A minibinder against cyclic pyranopterin monophosphate synthase, mutation by mutation

The target is cyclic pyranopterin monophosphate synthase, an enzyme of molybdenum cofactor biosynthesis.

Target sequence: MLTHLDSLGRASMVDVTDKAVTAREAVAEARVRMLPQTLQLIQQGGHPKGDVFAVARIAGIQAAKKTHELIPLCHPLLLTSIKVELQADGEDSVLIRAVCKLAGQTGVEMEALTAASVAALTIYDMCKAVDRGMVIEGVRLLEKLGGKSGHWQVQA

Starting binder, 68 residues: DPYVESLLRLVRAFLESMQRGESKEGAEQIKRDIRKILKFARRQVIARGGDQRLLATISELEAMLNAV

Modelled complex:
Amino acid sequence: MLTHLDSLGRASMVDVTDKAVTAREAVAEARVRMLPQTLQLIQQGGHPKGDVFAVARIAGIQAAKKTHELIPLCHPLLLTSIKVELQADGEDSVLIRAVCKLAGQTGVEMEALTAASVAALTIYDMCKAVDRGMVIEGVRLLEKLGGKSGHWQVQA
Amino acid sequence: DPYVESLLRLVRAFLESMQRGESKEGAEQIKRDIRKILKFARRQVIARGGDQRLLATISELEAMLNAV
């Protein structure tokens, strides 16, 4: 049984071998510690500045796209996915998780870290009138995939 | 209100990015977020006297959101 090599001139089978593109992914987190009443205000949706999680999520995503404008050694990247998740953590914190992906030659750790950091700063800025004592802590890389160094994740 | 204007600038920048086809994953969550932001902005503008320029801007951004 012969596959069509292919009197029709289909180099089509060869061009699908472009699968050399390397998938890159990074996960970062940040935590914002606050007074319990500040967290309650965020969760109830009545915050004087509006929906804190919605604004912080959008700001974090935009920051990932602009990481090269802030971090001098980063190059412009065309990210294929940027996700920023925010959730209450206990009674006194917001946990932020940022996931960045691209197909390419460069890791996206800085983009994920920047997204998480700016989302945290946005929470601080929106809530500072009611809670100036908030602390942004635990900005760190949780996991990365792809590239020469392969998979890495933070140890529990 | 400078705060509302800042929110509207953030929303516009994001919507223009979506129109260019950037970062399509998660688009439904983002649309929900933008709707929340625009709803809040409209309430603030109305509460402060209903500045027609800002209301028109909000309506324009809502139309952009529906088109992406």
């Amino acid at each position: 049984m012969l596959t069509h090599l292919d009197s029709l001139g289909r180099a089509s089978m060869v061009d699908v071998t472009d699968k050399a593109v390397t998938a890159r992914e990074a996960v970062a987190e940040a935590r914002v510690r606050m007074l319990p009443q500040t967290l309650q205000l965020i969760q109830q949706g009545g915050h004087p500045k509006g929906d804190v999680f919605a604004v912080a999520r959008i700001a974090g995503i935009q920051a990932a796209k602009k990481t090269h404008e802030l971090i001098p050694l980063c190059h412009p990247l065309l990210l294929t996915s940027i996700k920023v998740e925010l959730q209450a953590d206990g009674e006194d914190s917001v946990l932020i998780r940022a996931v960045c992906k691209l197909a390419g030659q460069t890791g996206v750790e800085m983009e994920a870290l920047t997204a998480a950091s700016v989302a945290a700063l946005t929470i601080y800025d929106m809530c500072k009138a009611v809670d100036r004592g908030m602390v942004i802590e635990g900005v760190r890389l949780l996991e990365k995939l792809g590239g020469k160094s392969g998979h890495w994740q933070v140890q529990a | 209100d400078p705060y509302v204007e800042s929110l509207l600038r953030l929303v516009r920048a994001f919507l223009e990015s979506m129109q260019r086809g950037e970062s399509k994953e998660g688009a439904e969550q983002i649309k929900r977020d933008i709707r929340k932001i625009l709803k809040f902005a409209r309430r603030q503008v109305i509460a402060r006297g209903g500045d027609q320029r800002l209301l028109a801007t909000i309506s324009e951004l809502e139309a952009m959101l529906n088109a992406v």

The site centres on a target helix that displays the nonpolar A54, V55, I58 and I61 among the polar R57, Q62, K65 and K66. The loop from H47 to D51 lies at one end, and strands carrying S81, K83 and K101 lie at the other. The binder covers this surface with its first two helices and the loop between them. All structures and outcomes here are computed rather than measured, so real binding may differ. Each mutant is made from, and compared with, the best design so far, called the reference.

1. Mutating I to W at position 37, in binder helix 2, has a strongly detrimental effect on predicted affinity. The isoleucine rests against target A54 and V55, whereas the mutant cannot be placed reliably on the target. There are no new contacts to interpret, but an indole is probably too large for this spot.

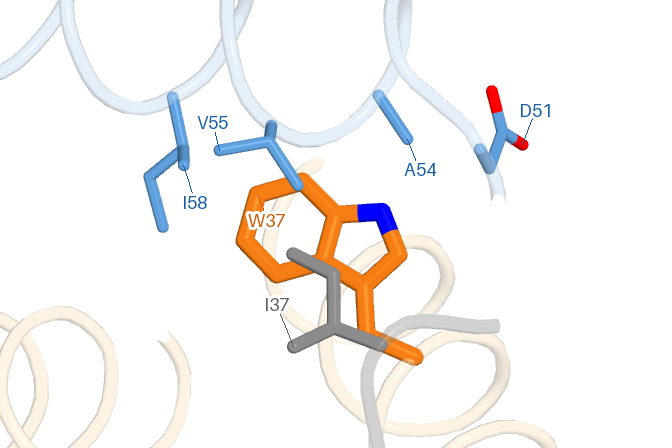
I to W at position 37 near target A54, V55 and I58, with the old side chain gray, the new one orange and target residues blue. These views use one predicted model apiece and draw its polar contacts as dashes; some don't hold up in repeat predictions, and the text doesn't count them.

2. L to W at position 7, in helix 1, produces much looser predicted binding than the reference. The leucine contacts target V55. Tryptophan keeps that contact and reaches K49 and G50, but binder Y3 loses its hydrogen bond to the K49 backbone, and binder K36 its packing against D51. The extra bulk seems to unsettle the fit along the target loop.

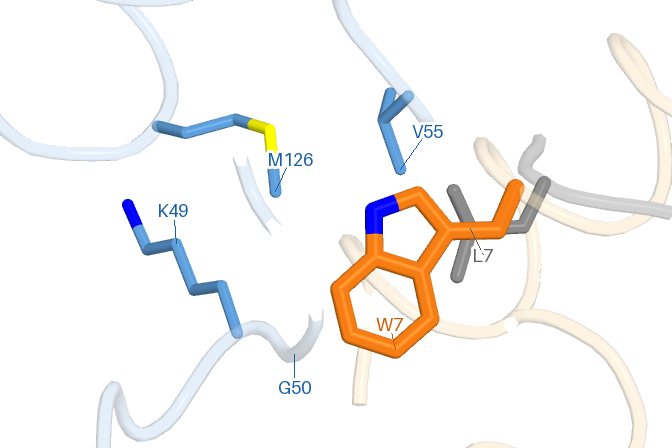
L to W at position 7, with target K49, G50, V55 and M126.

3. Following E to K at position 25, in the binder loop, the complex is predicted to be about equally stable. The glutamate hydrogen-bonds to target S81 and forms a salt bridge with K83. Lysine gives up both and sits near the like charge of target K101. The contacts do not explain why this is tolerated.

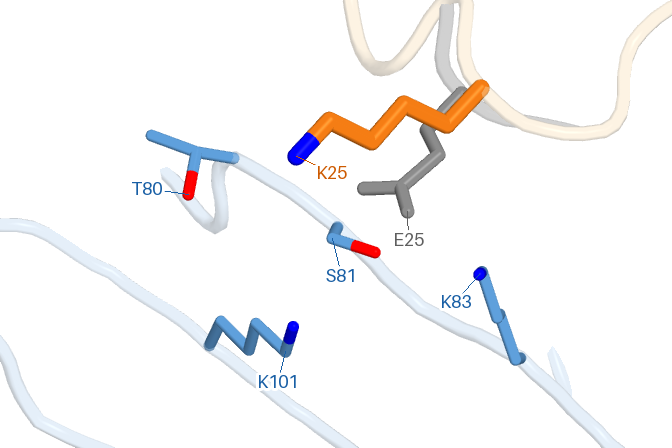
E to K at position 25, with target S81, K83 and K101.

4. No effect on affinity is expected from F to W at position 40, in helix 2. The phenylalanine lies across target P48, K49 and G50, and tryptophan retains the last two. Either flat ring seems able to cover this loop, and the starting design remains the reference.

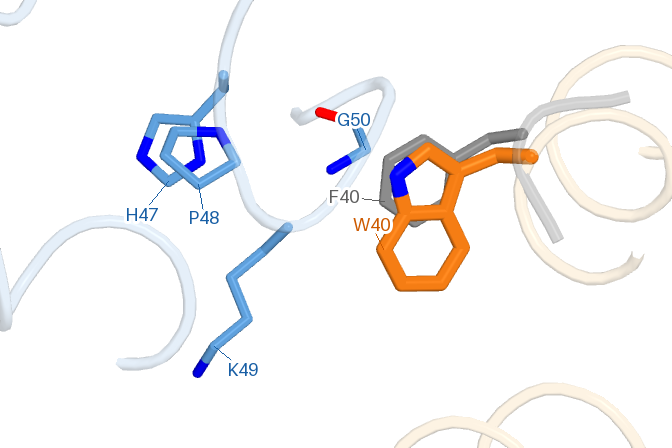
F to W at position 40, beside the target loop from H47 to G50.

5. A to N at position 13, in helix 1, gives tighter predicted binding and is carried forward. Alanine only grazes target Q62, and asparagine just brushes Q62 and K66. Farther off, binder E22 gains a salt bridge to target K65, and binder S23 a hydrogen bond to the T80 backbone, so the benefit may be indirect.

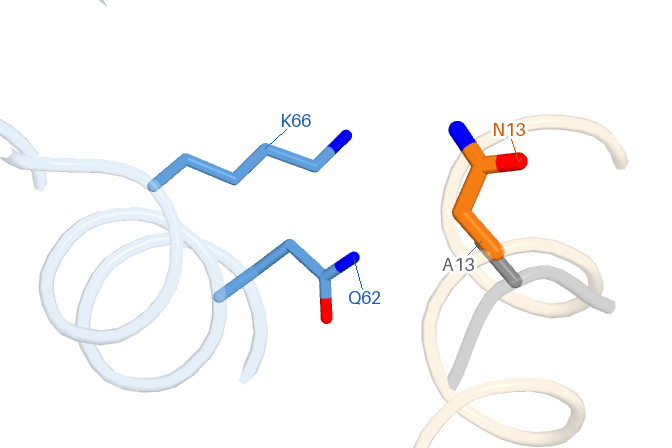
A to N at position 13, with target Q62 and K66.

6. After E to Q at position 25, the modelled complex is about as stable as the reference. Glutamine preserves the hydrogen bond to target S81 and the packing against S81 and K83, but cannot form the salt bridge. Binder S23 also lets go of target T80. As with lysine, the negative charge appears dispensable.

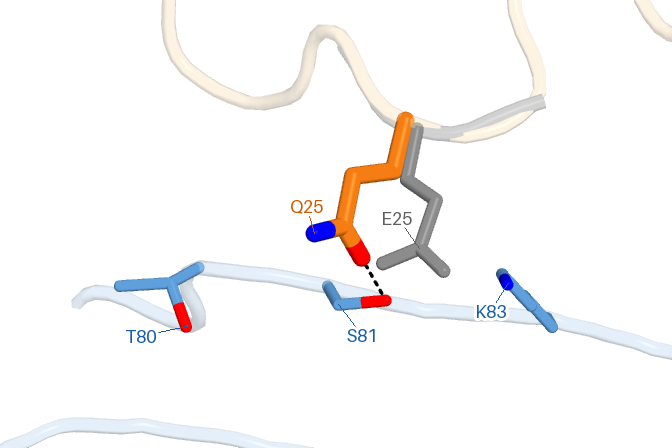
E to Q at position 25, with target T80, S81 and K83.

7. Mutating N to E at position 13 has no appreciable effect on predicted affinity. A salt bridge to target K66 replaces the asparagine's glancing contacts, while the hydrogen bond from binder S23 to target T80 disappears. Gain and loss may cancel, or both may be minor. The reference keeps N13.

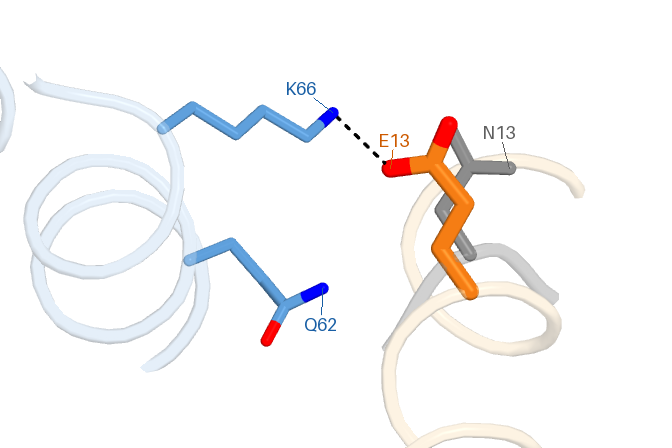
N to E at position 13, with target Q62 and K66.

8. D to M at position 33, in helix 2, produces far weaker predicted binding. The aspartate nestles against target A54, R57 and I58 and pairs with the arginine's charge. With methionine, no dependable arrangement of the complex emerges. The likely reading is that a longer, nonpolar side chain cannot replace a compact acid beside R57.

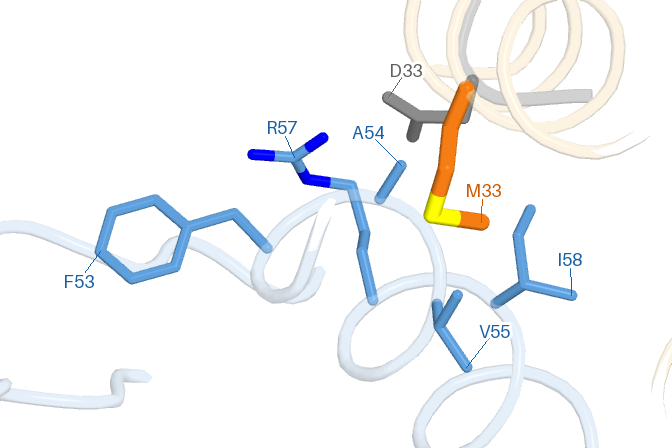
D to M at position 33, superposed on the earlier design's pose, with target A54, R57 and I58.

9. Following S to D at position 23, in the binder loop, the complex is predicted to be more stable, and this mutant becomes the reference. Serine hydrogen-bonds to the target T80 backbone and touches S81, whereas aspartate forms a salt bridge with K65. That attraction apparently outweighs both the serine's contacts and the lost packing of binder I30 against target I58.

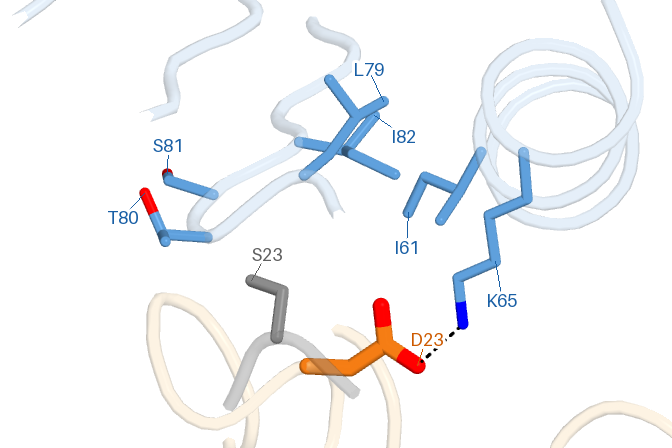
S to D at position 23, with target K65, T80 and S81.

10. The expected effect of D to K at position 23 on affinity is detrimental. The salt bridge to target K65 goes, and the new lysine finds no lasting partner. Binder I30 regains target I58 without making up the difference, which supports the idea that the negative charge is what helps. D23 stays.

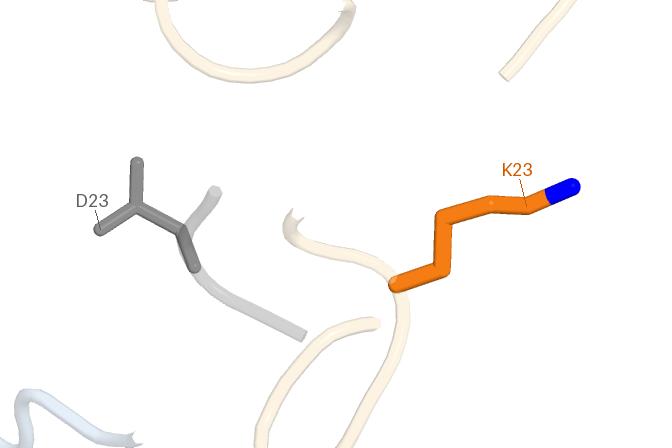
D to K at position 23, with the old binder superposed on the new pose and no target residue near enough to draw.

11. L to V at position 7 gives looser predicted binding than the reference. The shorter valine no longer reaches target V55. Binder Y3 and L10 pick up target M126 and A59, respectively, but binder K36 and F40 lose their packing against D51 and P48. With tryptophan also unfavorable, leucine looks well matched in size.

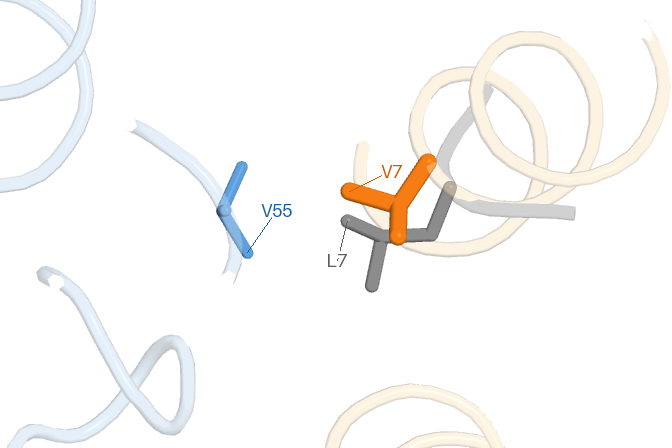
L to V at position 7, with target V55.

12. With E to N at position 25, the computed stability of the complex is essentially unchanged. Asparagine still hydrogen-bonds to target S81 and leans against it, but loses all contact with K83. This again suggests that the pairing with K83 contributes little. The reference retains E25.

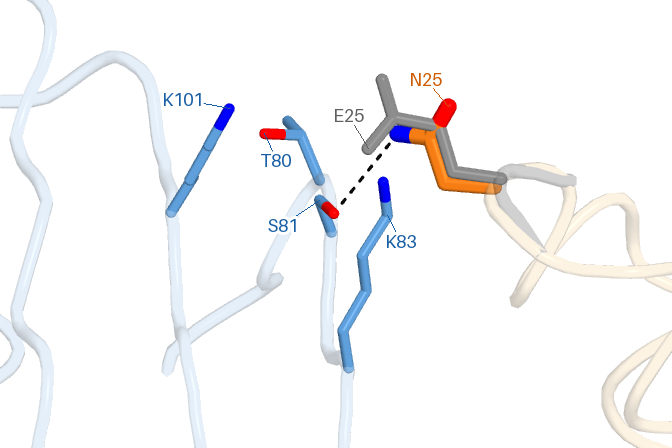
E to N at position 25, with target S81, K83 and K101.

13. Mutating F to Q at position 14, in helix 1, benefits predicted affinity, and the mutation is kept. The phenylalanine lies against target I58, I61 and Q62. Glutamine gives up I61 but holds I58 and hydrogen-bonds to Q62. It plausibly suits this mixed surface, offering methylene groups to the isoleucine and an amide to the polar neighbor.

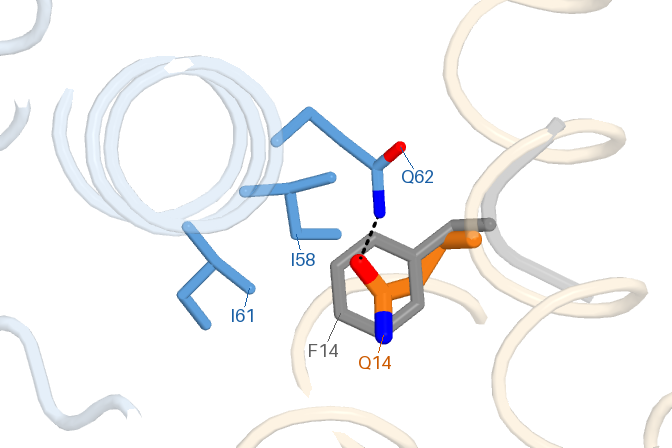
F to Q at position 14, with target I58, I61 and Q62.

14. I to W at position 37, now on the current reference, produces much looser predicted binding. The isoleucine's fit against target A54 and V55 gives way to faint contact with K49 and V55, and binder D33 loses its packing against R57 and I58. Binder L10 gains target A59 and Q62, and binder S17 a hydrogen bond to Q62, but these do not compensate. The indole probably lifts helix 2 from its seat.

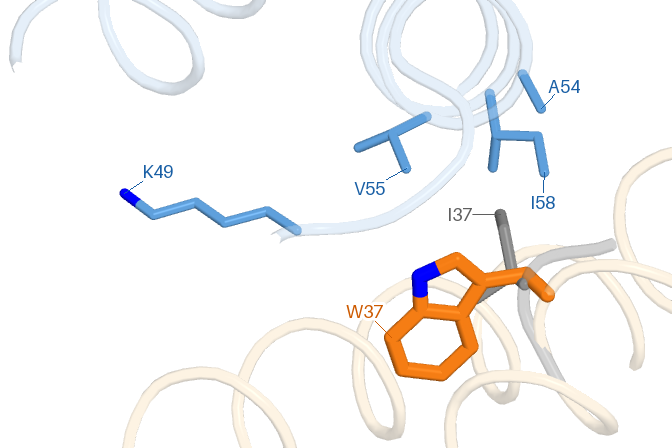
I to W at position 37, with target K49, A54, V55 and I58.

15. Following Y to E at position 3, early in helix 1, the complex is predicted to be about equally stable. Tyrosine lies along target K49 and hydrogen-bonds to its backbone. Glutamate forms a salt bridge with the same lysine, and binder S17 gains a hydrogen bond to target Q62. The two ways of holding K49 seem comparable, and Y3 stays.

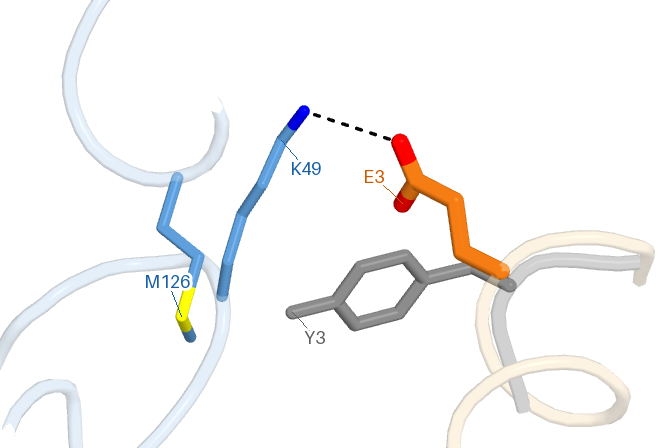
Y to E at position 3, with target K49 and M126.

16. No effect on affinity is expected from N to E at position 13, this time with D23 and Q14 present. Where asparagine only skims target Q62 and K66, glutamate settles against the first and forms a salt bridge with the second. Binder L10 and S17 also gain target A59 and Q62, respectively. The contacts do not explain why these additions bring no advantage.

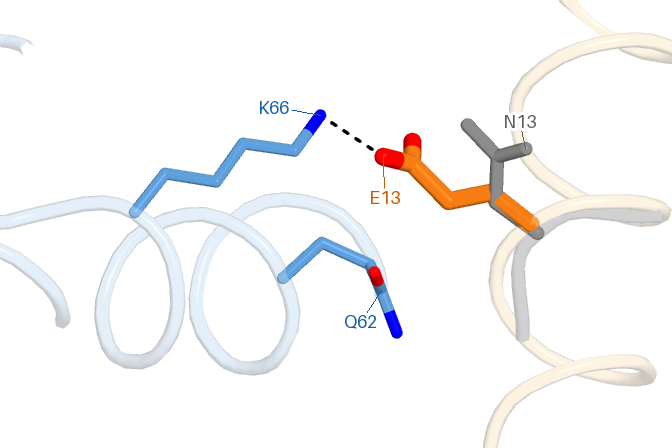
N to E at position 13, beside target Q62 and K66.

17. F to W at position 40, repeated on the current reference, gives equivalent predicted binding. The indole again keeps target K49 and G50 and misses P48, while binder S17 adds a hydrogen bond to target Q62. A larger ring seems to offer nothing extra here, so F40 remains.

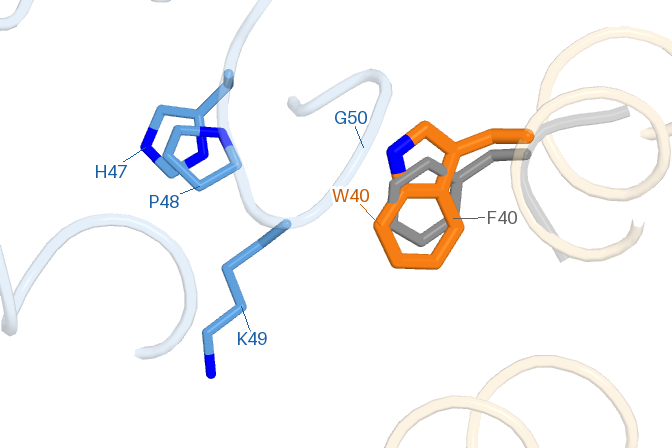
F to W at position 40, with target H47, P48, K49 and G50.

18. After D to Y at position 33, the modelled complex is less stable. Tyrosine still touches target A54 and R57, but loses I58 and exchanges the R57 salt bridge for a hydrogen bond. Binder Q29 also leaves R57, although binder L10 and S17 gain target A59 and Q62. Retaining a polar link to the arginine may be why tyrosine costs less than methionine.

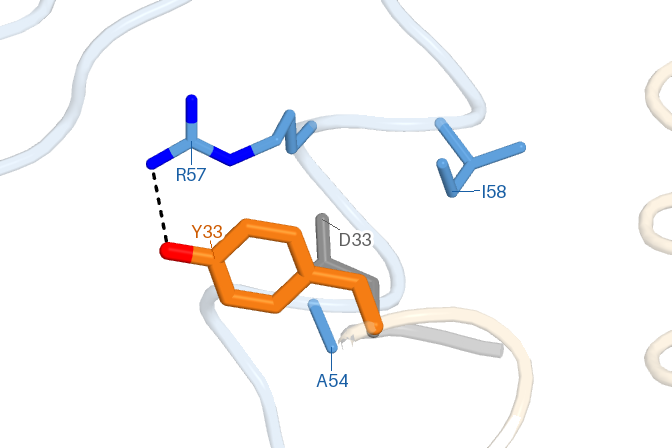
D to Y at position 33, with target A54, R57 and I58.

19. Mutating S to D at position 17, in helix 1, is expected to leave affinity about the same. Serine hydrogen-bonds to target K65. Aspartate lies against that lysine, forms a salt bridge with it and hydrogen-bonds to Q62. Since binder E22 and D23 already pair with K65, another acid may have little to add. S17 is retained.

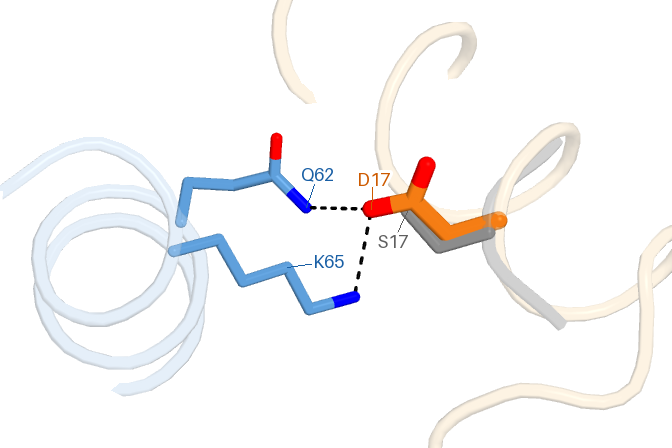
S to D at position 17, with target Q62 and K65.

The best design combines A to N at position 13, F to Q at position 14 and S to D at position 23. Its predicted binding is far better than that of the start, and its interface is modelled with confidence.

Final binder sequence: DPYVESLLRLVRNQLESMQRGEDKEGAEQIKRDIRKILKFARRQVIARGGDQRLLATISELEAMLNAV

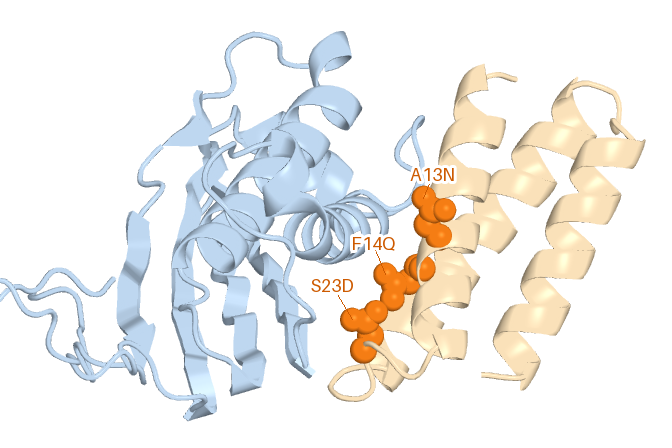
The whole final complex, with the target pale blue, the binder pale orange and side chains that differ from the start as orange spheres.

Against this target, the predictions favor a closely fitted nonpolar centre with polar partners around it. The binder positions most sensitive to mutation are L7 and I37, which want medium-sized aliphatic side chains against target V55, and D33, which wants a short acid beside target R57. Binder L10 and I30 extend the nonpolar contact and binder K36 pairs with target D51, though these positions are untested. Farther along the target helix, the predictions prefer glutamine at binder position 14, facing I58 and Q62, a polar residue such as asparagine or glutamate at 13, and aspartate at 23, facing K65.

There is more freedom at binder positions 3, 17, 25 and 40, where every substitution tried is neutral, and an added salt bridge does not by itself improve predicted affinity. The changes to avoid are tryptophan at 7 or 37, shortening to valine at 7, replacing the acid at 33 with a large uncharged residue, and a positive charge at 23.